A binder at this site faces a mixed chemical problem: aliphatic side chains that favor burial lie beside charged and polar groups that need water or a partner. The surface, made of strand, helix and loop, belongs to a DUF2007 domain-containing protein from Flavobacteriales.

Target sequence, possibly a single domain: MNQDYILVYEGSLVYSNRIANELISKKINPIVKNTSESARLAGFGIVNEQIIRIFVHLDELVLSKKIIKNLEI

Starting nanobody: EVQLVESGGGLVQPGGSLRLSCAASGGDVSTIILGWFRQAPGKEREFVAAISFRSGRTAYADSVKGRFTISADNSKNTAYLQMNSLKPEDTAVYYCAKLDSLNPPDWGQGTLVTVSS

Co-folded model of the target and the binder:
Amino acid sequence: MNQDYILVYEGSLVYSNRIANELISKKINPIVKNTSESARLAGFGIVNEQIIRIFVHLDELVLSKKIIKNLEI
Amino acid sequence: EVQLVESGGGLVQPGGSLRLSCAASGGDVSTIILGWFRQAPGKEREFVAAISFRSGRTAYADSVKGRFTISADNSKNTAYLQMNSLKPEDTAVYYCAKLDSLNPPDWGQGTLVTVSS
């Protein structure tokens, strides 16, 4: 599933939800990952700033970047 | 971890050709998606082309389709960007980066391409 996937967005949960929904509406199947969980595993008392990464398959890369650009985030 | 070294930039006349290289070392390269990006002065870094070492699949930005060809030599852990029919608009610093699904891109040093009379 993760083979040939490319990072296309890194940022806030709110913007990532908008991006993921738009990609899915265009029949793209993104993988969405939350990077803040690594800080919790390390036992730090860090206030949780969720950094979300969105990945798409290489075959969907060009269309996905166009979609994200058109959302004007 | 995988390290990437760009090379091959230079000065070339419009209509000319140039080949960039991106050599990968220091890790398992068989699953790497390697991409080229470029940044002209005053512009955002933009995607140019990518290739999967695993599958051989490629992707190209619309602005370079038909003129640029990305390829990989798995035996040398190297990707090449053949740039033909170069235009002044192709002038930029070119970067290669690992585009693996688990990590954000790590930018290389870049190699300058200047297309000018």
């Amino acid at each position: 599933m993760n083979q040939d996937y490319i990072l296309v967005y890194e940022g806030s949960l709110v913007y990532s939800n908008r991006i993921a929904n738009e990609l899915i509406s265009k029949k793209i199947n993104p993988i969405v990952k939350n990077t803040s969980e690594s800080a919790r595993l390390a036992g730090f008392g860090i206030v949780n700033e969720q950094i979300i990464r969105i990945f798409v398959h290489l075959d969907e890369l060009v269309l996905s970047k166009k979609i994200i650009k058109n959302l004007e985030i | 971890e995988v390290q990437l070294v760009e090379s091959g930039g230079g000065l070339v006349q419009p209509g000319g050709s140039l080949r960039l290289s991106c050599a990968a070392s220091g890790g398992d390269v068989s699953t790497i998606i390697l991409g080229w990006f470029r940044q002209a002065p005053g512009k955002e870094r933009e995607f140019v082309a990518a290739i999967s070492f695993r599958s051989g699949r490629t992707a190209y930005a619309d602005s370079v389709k038909g003129r640029f060809t990305i390829s990989a030599d798995n035996s040398k852990n190297t990707a090449y960007l053949q740039m033909n029919s170069l235009k002044p608009e192709d002038t930029a610093v070119y970067y290669c980066a690992k585009l693996d699904s688990l990590n954000p891109p790590d930018w290389g040093q870049g190699t300058l391409v200047t297309v000018s009379s």

Nothing was measured in a lab: the structures were predicted, and each effect was judged from the modelled interface. Numbering is sequential along each chain, without an antibody scheme.

In the starting model, the binder's CDR2 met the polar residues. Ser52 and Ser55 hydrogen-bonded to target Asp4, Arg54 to target Gln3, and Arg57 formed a salt bridge with target Asp59. Binder Ile33, Phe47, Ala59 and Leu99 supplied nonpolar packing. This design served as the first lead.

## Step 1: positions 52 and 102

The pair p.Ser52Phe/p.Leu102Tyr came out behind in the prediction, with no reliable pose. Phenylalanine cannot replace Ser52's hydrogen bond to target Asp4, while Leu102 in CDR3 had no consistent contact to lose. The two effects were not separated.

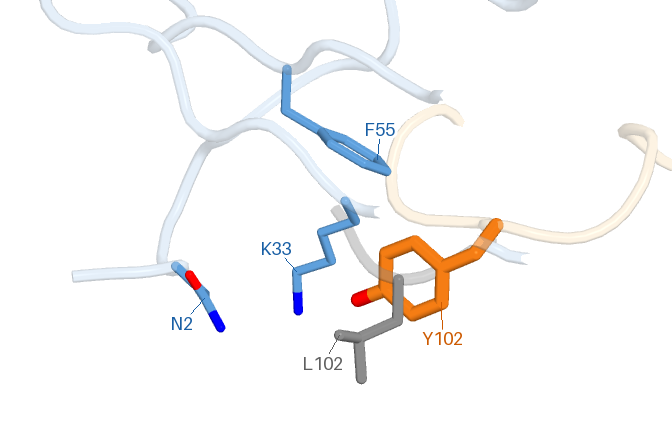
The p.Leu102Tyr variant overlaid on the earlier pose, with the old side chain gray, the new one orange, and target Asn2, Lys33 and Phe55 blue. Dashes in these pictures mark polar contacts in a single prediction; the text follows the consensus of the predictions, so the two can differ.

## Step 2: positions 33 and 101

With p.Ile33Ser/p.Ser101Val, predicted binding was reduced and the placement became uncertain. Ile33 in CDR1 had packed against target Asp4 and Ile6, and serine offers much less nonpolar surface. Ser101 had no stable contact, though valine there may also have contributed.

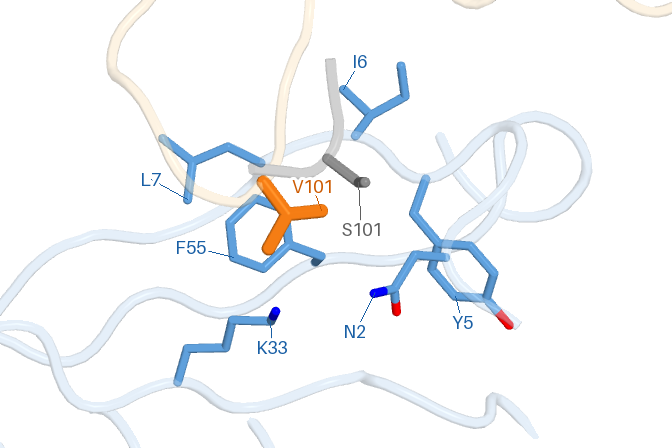
The p.Ser101Val variant overlaid on the earlier pose, near target Tyr5, Ile6 and Leu7.

## Step 3: position 52

On its own, p.Ser52Glu was predicted to be harmful, and no dependable complex emerged. A small hydroxyl partner for target Asp4 became a longer, like-charged side chain. As with phenylalanine, the likely problem was more bulk and no hydrogen-bond donor.

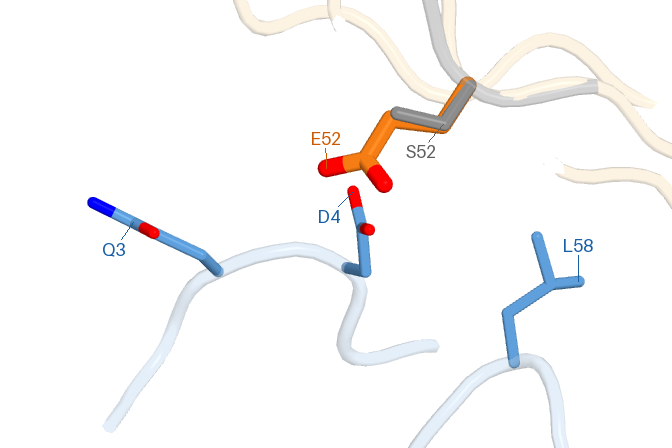
The p.Ser52Glu variant overlaid on the earlier pose, near target Gln3, Asp4 and Leu58.

## Step 4: positions 57 and 102

The prediction put p.Arg57Lys/p.Leu102Ile behind, without a convincing pose. Arg57 had lain against target His57 and paired with target Asp59. Lysine keeps the charge but lacks the flat guanidinium group, a possible explanation that this pair could not confirm.

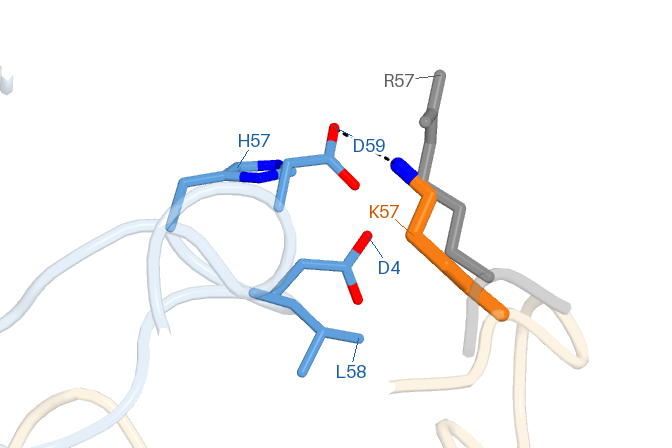
The p.Arg57Lys mutation beside target His57, Leu58 and Asp59.

## Step 5: position 33

Predicted binding fell with p.Ile33Met, and the model could not settle on a pose. Methionine is also hydrophobic, so the fit against target Asp4 and Ile6 probably depended on isoleucine's compact, branched shape.

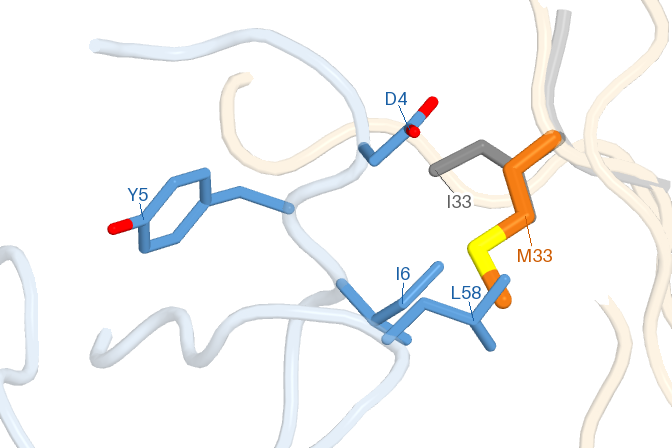
The p.Ile33Met variant overlaid on the earlier pose, near target Asp4, Ile6 and Leu58.

## Step 6: position 105

The mutation p.Pro105Ile was predicted to be helpful and was carried forward. Neither residue consistently touched the target, so direct contacts do not explain the gain. Removing proline may have let CDR3 rearrange: in the new lead, Leu102 packed against target Leu7 and Val8.

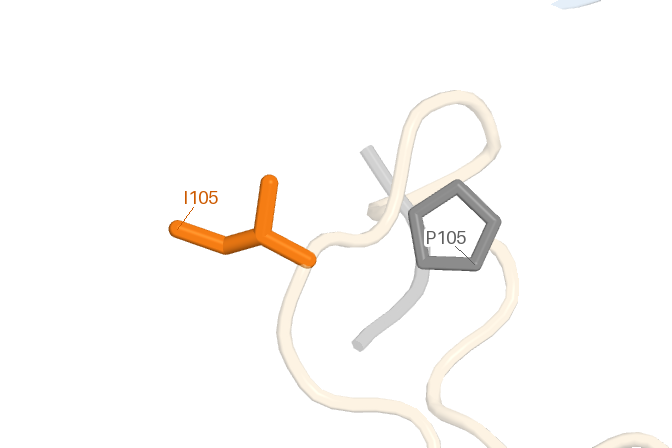
The p.Pro105Ile mutation, with the old binder overlaid on the new pose.

## Step 7: positions 33 and 57

Against the current lead, p.Ile33Tyr/p.Arg57Leu came out far behind in the prediction, with no trustworthy pose. Tyrosine put a large ring where Ile33 had fitted against target Asp4, Ile6 and now Leu58. Leucine removed the charge partner for target Asp59. Either could have been costly.

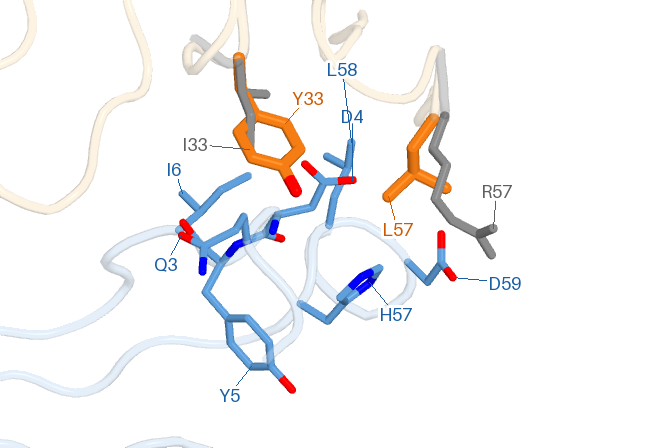
The p.Ile33Tyr/p.Arg57Leu variant overlaid on the earlier pose, near target Asp4, Ile6, Leu58 and Asp59.

## Step 8: position 102

Shortening a side chain with p.Leu102Ala reduced predicted binding. The packing against target Leu7 and Val8 disappeared, presumably because a methyl group could not reach them. Extra contact between binder Arg57 and target Asp59 did not compensate.

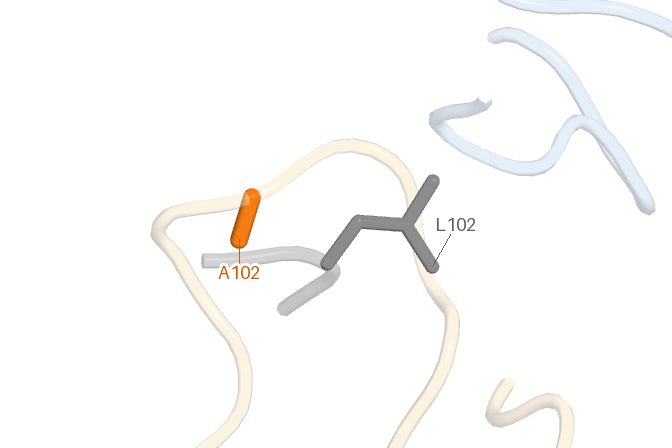
The p.Leu102Ala mutation, with the old binder overlaid on the new pose.

## Step 9: positions 54 and 100

Together, p.Arg54Lys/p.Asp100Ile improved predicted binding and became the current lead. Lys54 still touched target Gln3 but lost the salt bridge that Arg54 had by then formed with target Asp4.

Asp100 had lacked a steady contact, whereas Ile100 and binder Leu102 both made backbone hydrogen bonds to the backbone of target Leu7. Binder Ser101 took over from Leu102 in packing against that residue. Isoleucine favors an extended backbone and may have helped CDR3 lie along the target strand, although neither mutation was tested alone.

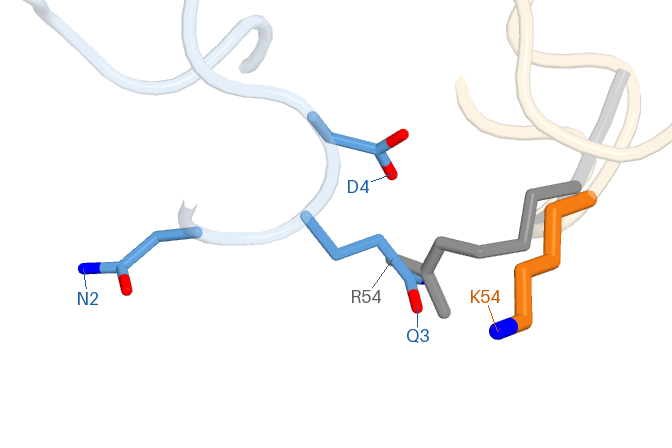
The p.Arg54Lys mutation beside target Asn2, Gln3 and Asp4.

## Step 10: positions 100 and 101

The combination p.Ile100Val/p.Ser101Leu was predicted to be very harmful and gave no reliable pose. Both residues had contacted target Leu7. Valine could in principle keep the backbone bond, while leucine may have crowded the space occupied by serine.

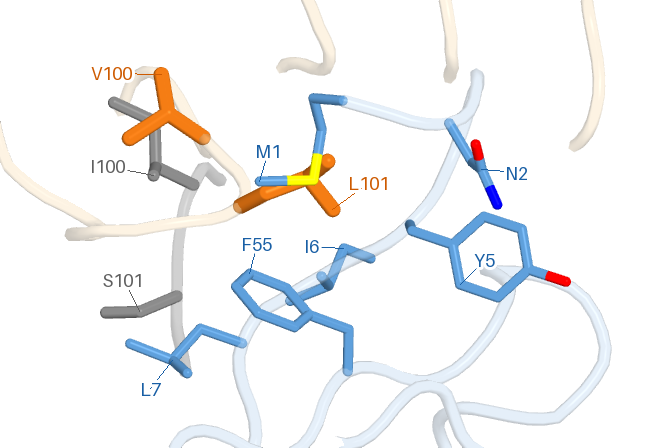
The p.Ile100Val/p.Ser101Leu variant overlaid on the earlier pose, near target Tyr5, Ile6 and Leu7.

## Step 11: positions 59 and 102

Predicted binding dropped sharply with p.Ala59Gly/p.Leu102Trp, leaving the placement unresolved. Glycine removed the methyl group that touched target Leu58. Tryptophan may have been too large for Leu102's place against target Val8, Leu61 and Lys65.

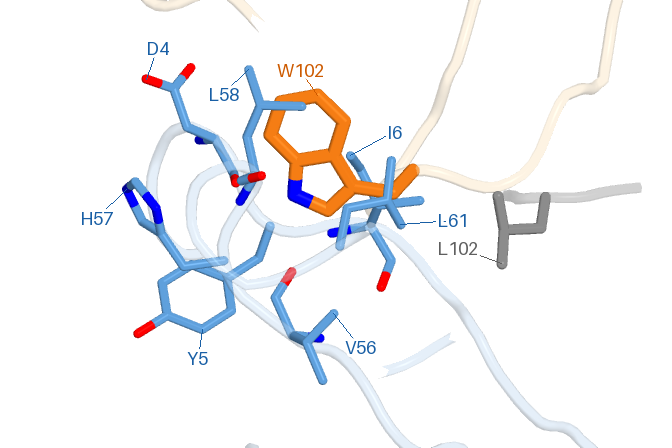
The p.Leu102Trp variant overlaid on the earlier pose, near target Ile6, Leu58 and Leu61.

## Step 12: positions 29 and 100

The prediction placed p.Val29Ser/p.Ile100Asp far behind. Position 29 had no steady contact either way. The binder shifted, Asp100 only grazed target Tyr5, Leu7 and Phe55, and both backbone bonds to Leu7 vanished. New contacts from binder Phe47 and Arg57 did not make up for this. The result fits aspartate disfavoring strand pairing, but Ser29 could also have altered CDR1.

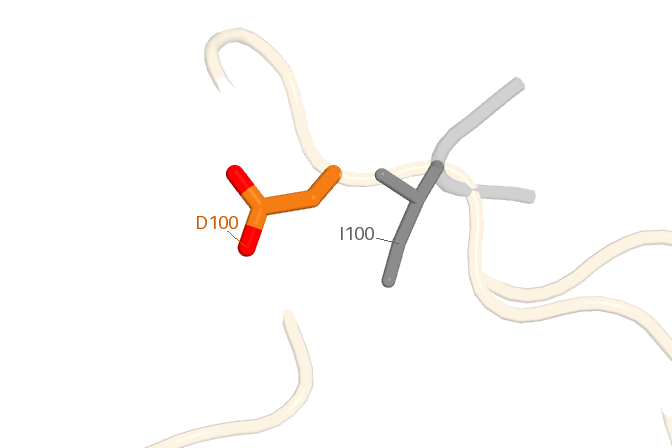
Close-up of the p.Ile100Asp mutation.

## Step 13: position 101

Adding one methyl group through p.Ser101Thr was predicted to be harmful. Threonine kept the packing on target Leu7 and even added a hydrogen bond to its backbone, so the contacts do not account for the loss.

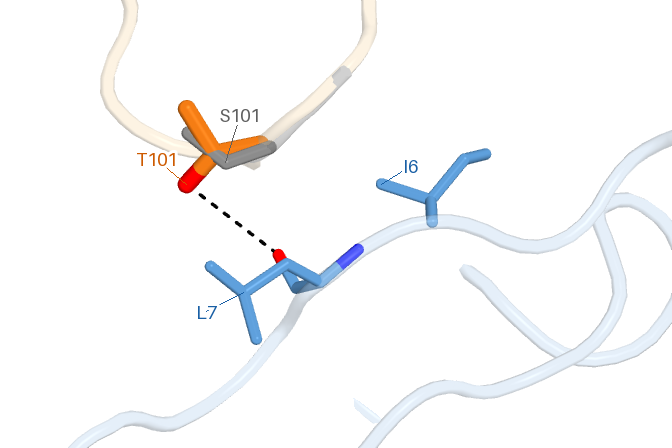
The p.Ser101Thr mutation beside target Ile6 and Leu7.

## Step 14: positions 54 and 102

With p.Lys54Tyr/p.Leu102Ile, the design came out ahead in the prediction and became the current lead. Tyr54 kept the contact with target Gln3, which binder Thr31 now touched too. Ile102 retained the backbone bond to target Leu7 and the packing against Val8, Leu61 and Lys65.

A broader surface against the glutamine or a more strand-favoring residue could each have helped. The retention of Ile102 also points toward Lys57 as the problem in step 4, albeit in a different background.

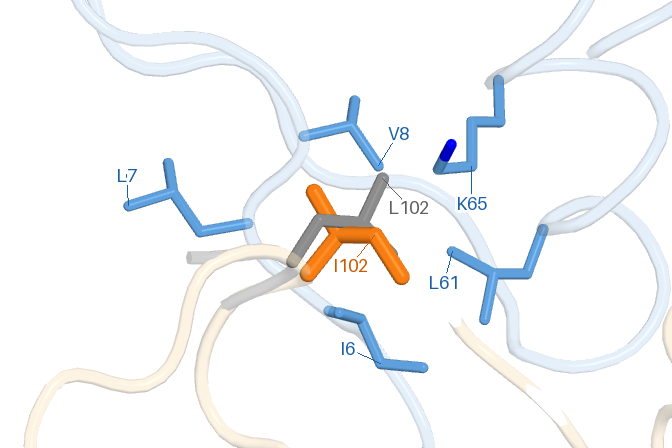
The p.Leu102Ile mutation beside target Leu7, Val8, Leu61 and Lys65.

## Step 15: positions 33 and 55

Removing two side chains with p.Ile33Gly/p.Ser55Gly greatly reduced predicted binding, and no credible pose remained. Ile33's packing and Ser55's hydrogen bond both involved target Asp4, and glycine could supply neither side-chain contact.

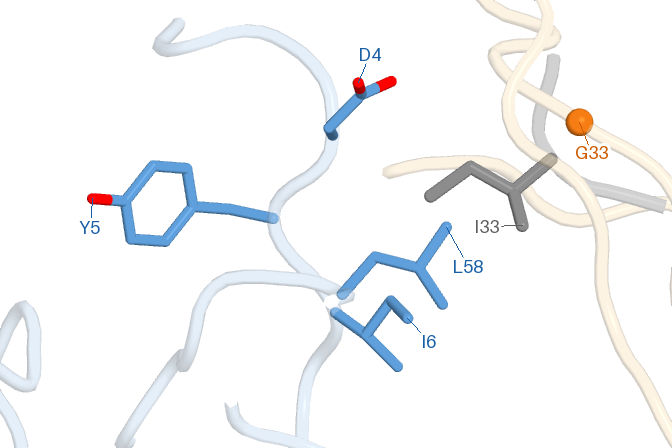
The p.Ile33Gly variant overlaid on the earlier pose, near target Asp4, Ile6 and Leu58.

## Step 16: position 100

By itself, p.Ile100Val was predicted to be harmless, but offered no clear gain and was not kept. Valine, also beta-branched, preserved the backbone bond to target Leu7. This made Leu101 the likelier cause of the loss in step 10.

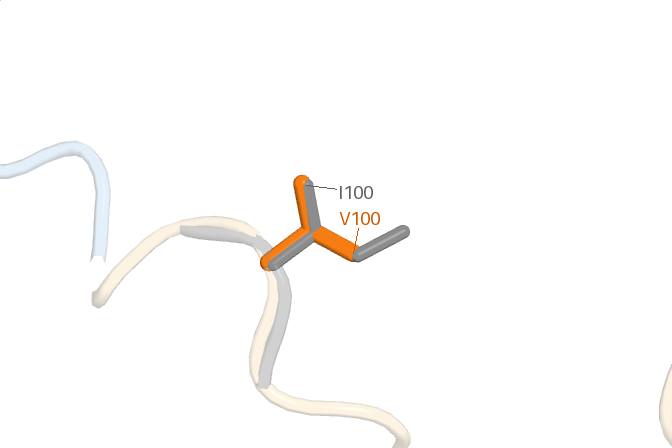
Close-up of the p.Ile100Val mutation.

## Step 17: position 33

The mutation p.Ile33Lys fell far behind in the prediction and yielded no dependable pose. Although target Asp4 was nearby, a long, charged side chain probably could not reproduce isoleucine's fit against target Ile6 and Leu58.

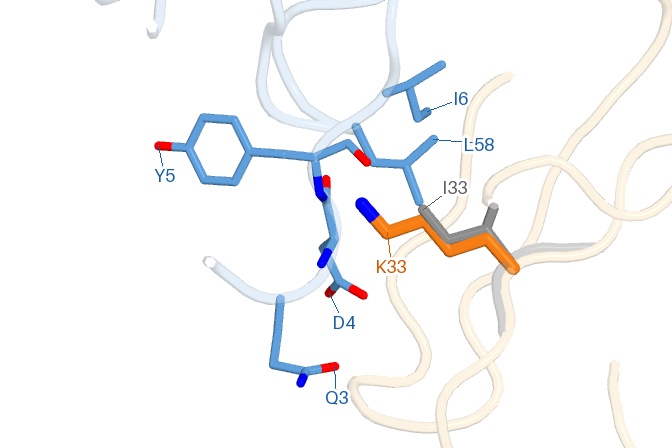
The p.Ile33Lys variant overlaid on the earlier pose, near target Asp4, Ile6 and Leu58.

## Step 18: position 101

Repeated on the current lead, p.Ser101Thr was predicted to be very harmful. Serine had packed against target Leu7, whereas threonine only brushed target Tyr5. Every larger residue tried here came in a losing design, suggesting little room beside the strand.

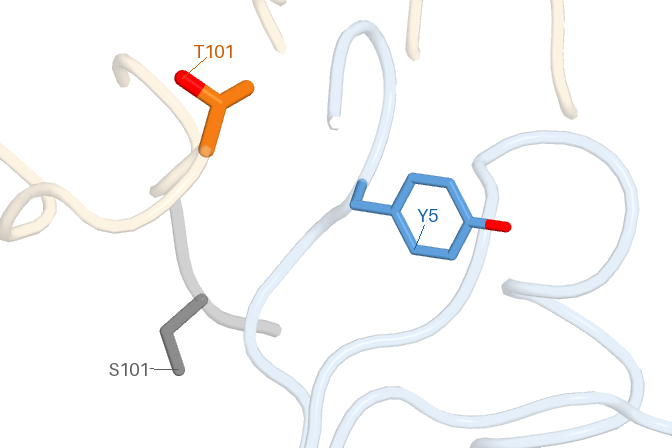
The p.Ser101Thr mutation near target Tyr5, with the old binder overlaid on the new pose.

## Step 19: position 33

Tested alone, p.Ile33Ser strongly reduced predicted binding and left the pose uncertain. Serine was presumably too small and polar to cover target Asp4, Ile6 and Leu58, which supports its suspected role in step 2.

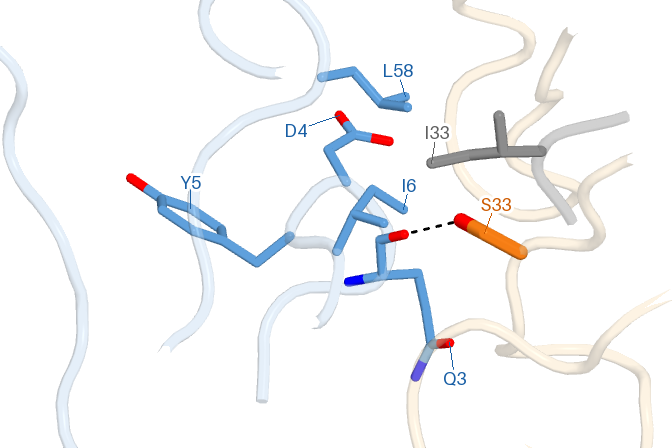
The p.Ile33Ser mutation beside target Asp4, Ile6 and Leu58.

## The resulting design

The best design was the lead from step 14, carrying p.Arg54Tyr/p.Asp100Ile/p.Leu102Ile/p.Pro105Ile. It came out far ahead of the start in the prediction, with a confidently modelled interface.

Final nanobody: EVQLVESGGGLVQPGGSLRLSCAASGGDVSTIILGWFRQAPGKEREFVAAISFYSGRTAYADSVKGRFTISADNSKNTAYLQMNSLKPEDTAVYYCAKLISINPIDWGQGTLVTVSS

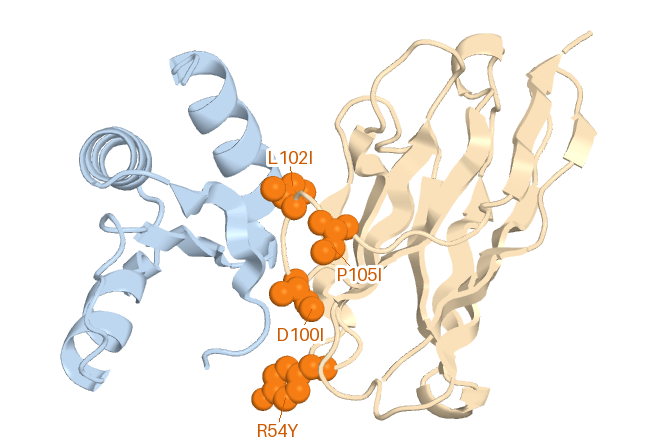
The final complex, with the target pale blue, the binder pale orange, and side chains that differ from the start as orange spheres.

The predictions favored a CDR3 that paired its backbone with target Leu7. That went with isoleucine or valine at binder position 100, a small serine at 101, and isoleucine or leucine at 102 against target Val8, Leu61 and Lys65. Isoleucine beat proline at 105, apparently indirectly. Binder Ile33, against target Ile6 and Leu58, tolerated none of the replacements tried.

Around this core, the models favored keeping binder Ser52 and Ser55 for target Asp4, Arg57 for target Asp59, and Tyr54 against target Gln3, though evidence for the last three came from paired mutations. Binder Ala59 against target Leu58 was never tested alone. Binder Phe47 and Leu99 added packing and Asp62 formed a salt bridge with target Lys66, but none was varied.

The predictions argued against changing Ile33, putting acid or bulk at 52, enlarging 101 or trimming 102 to alanine, and less directly against aspartate at 100 or large aromatics at 102.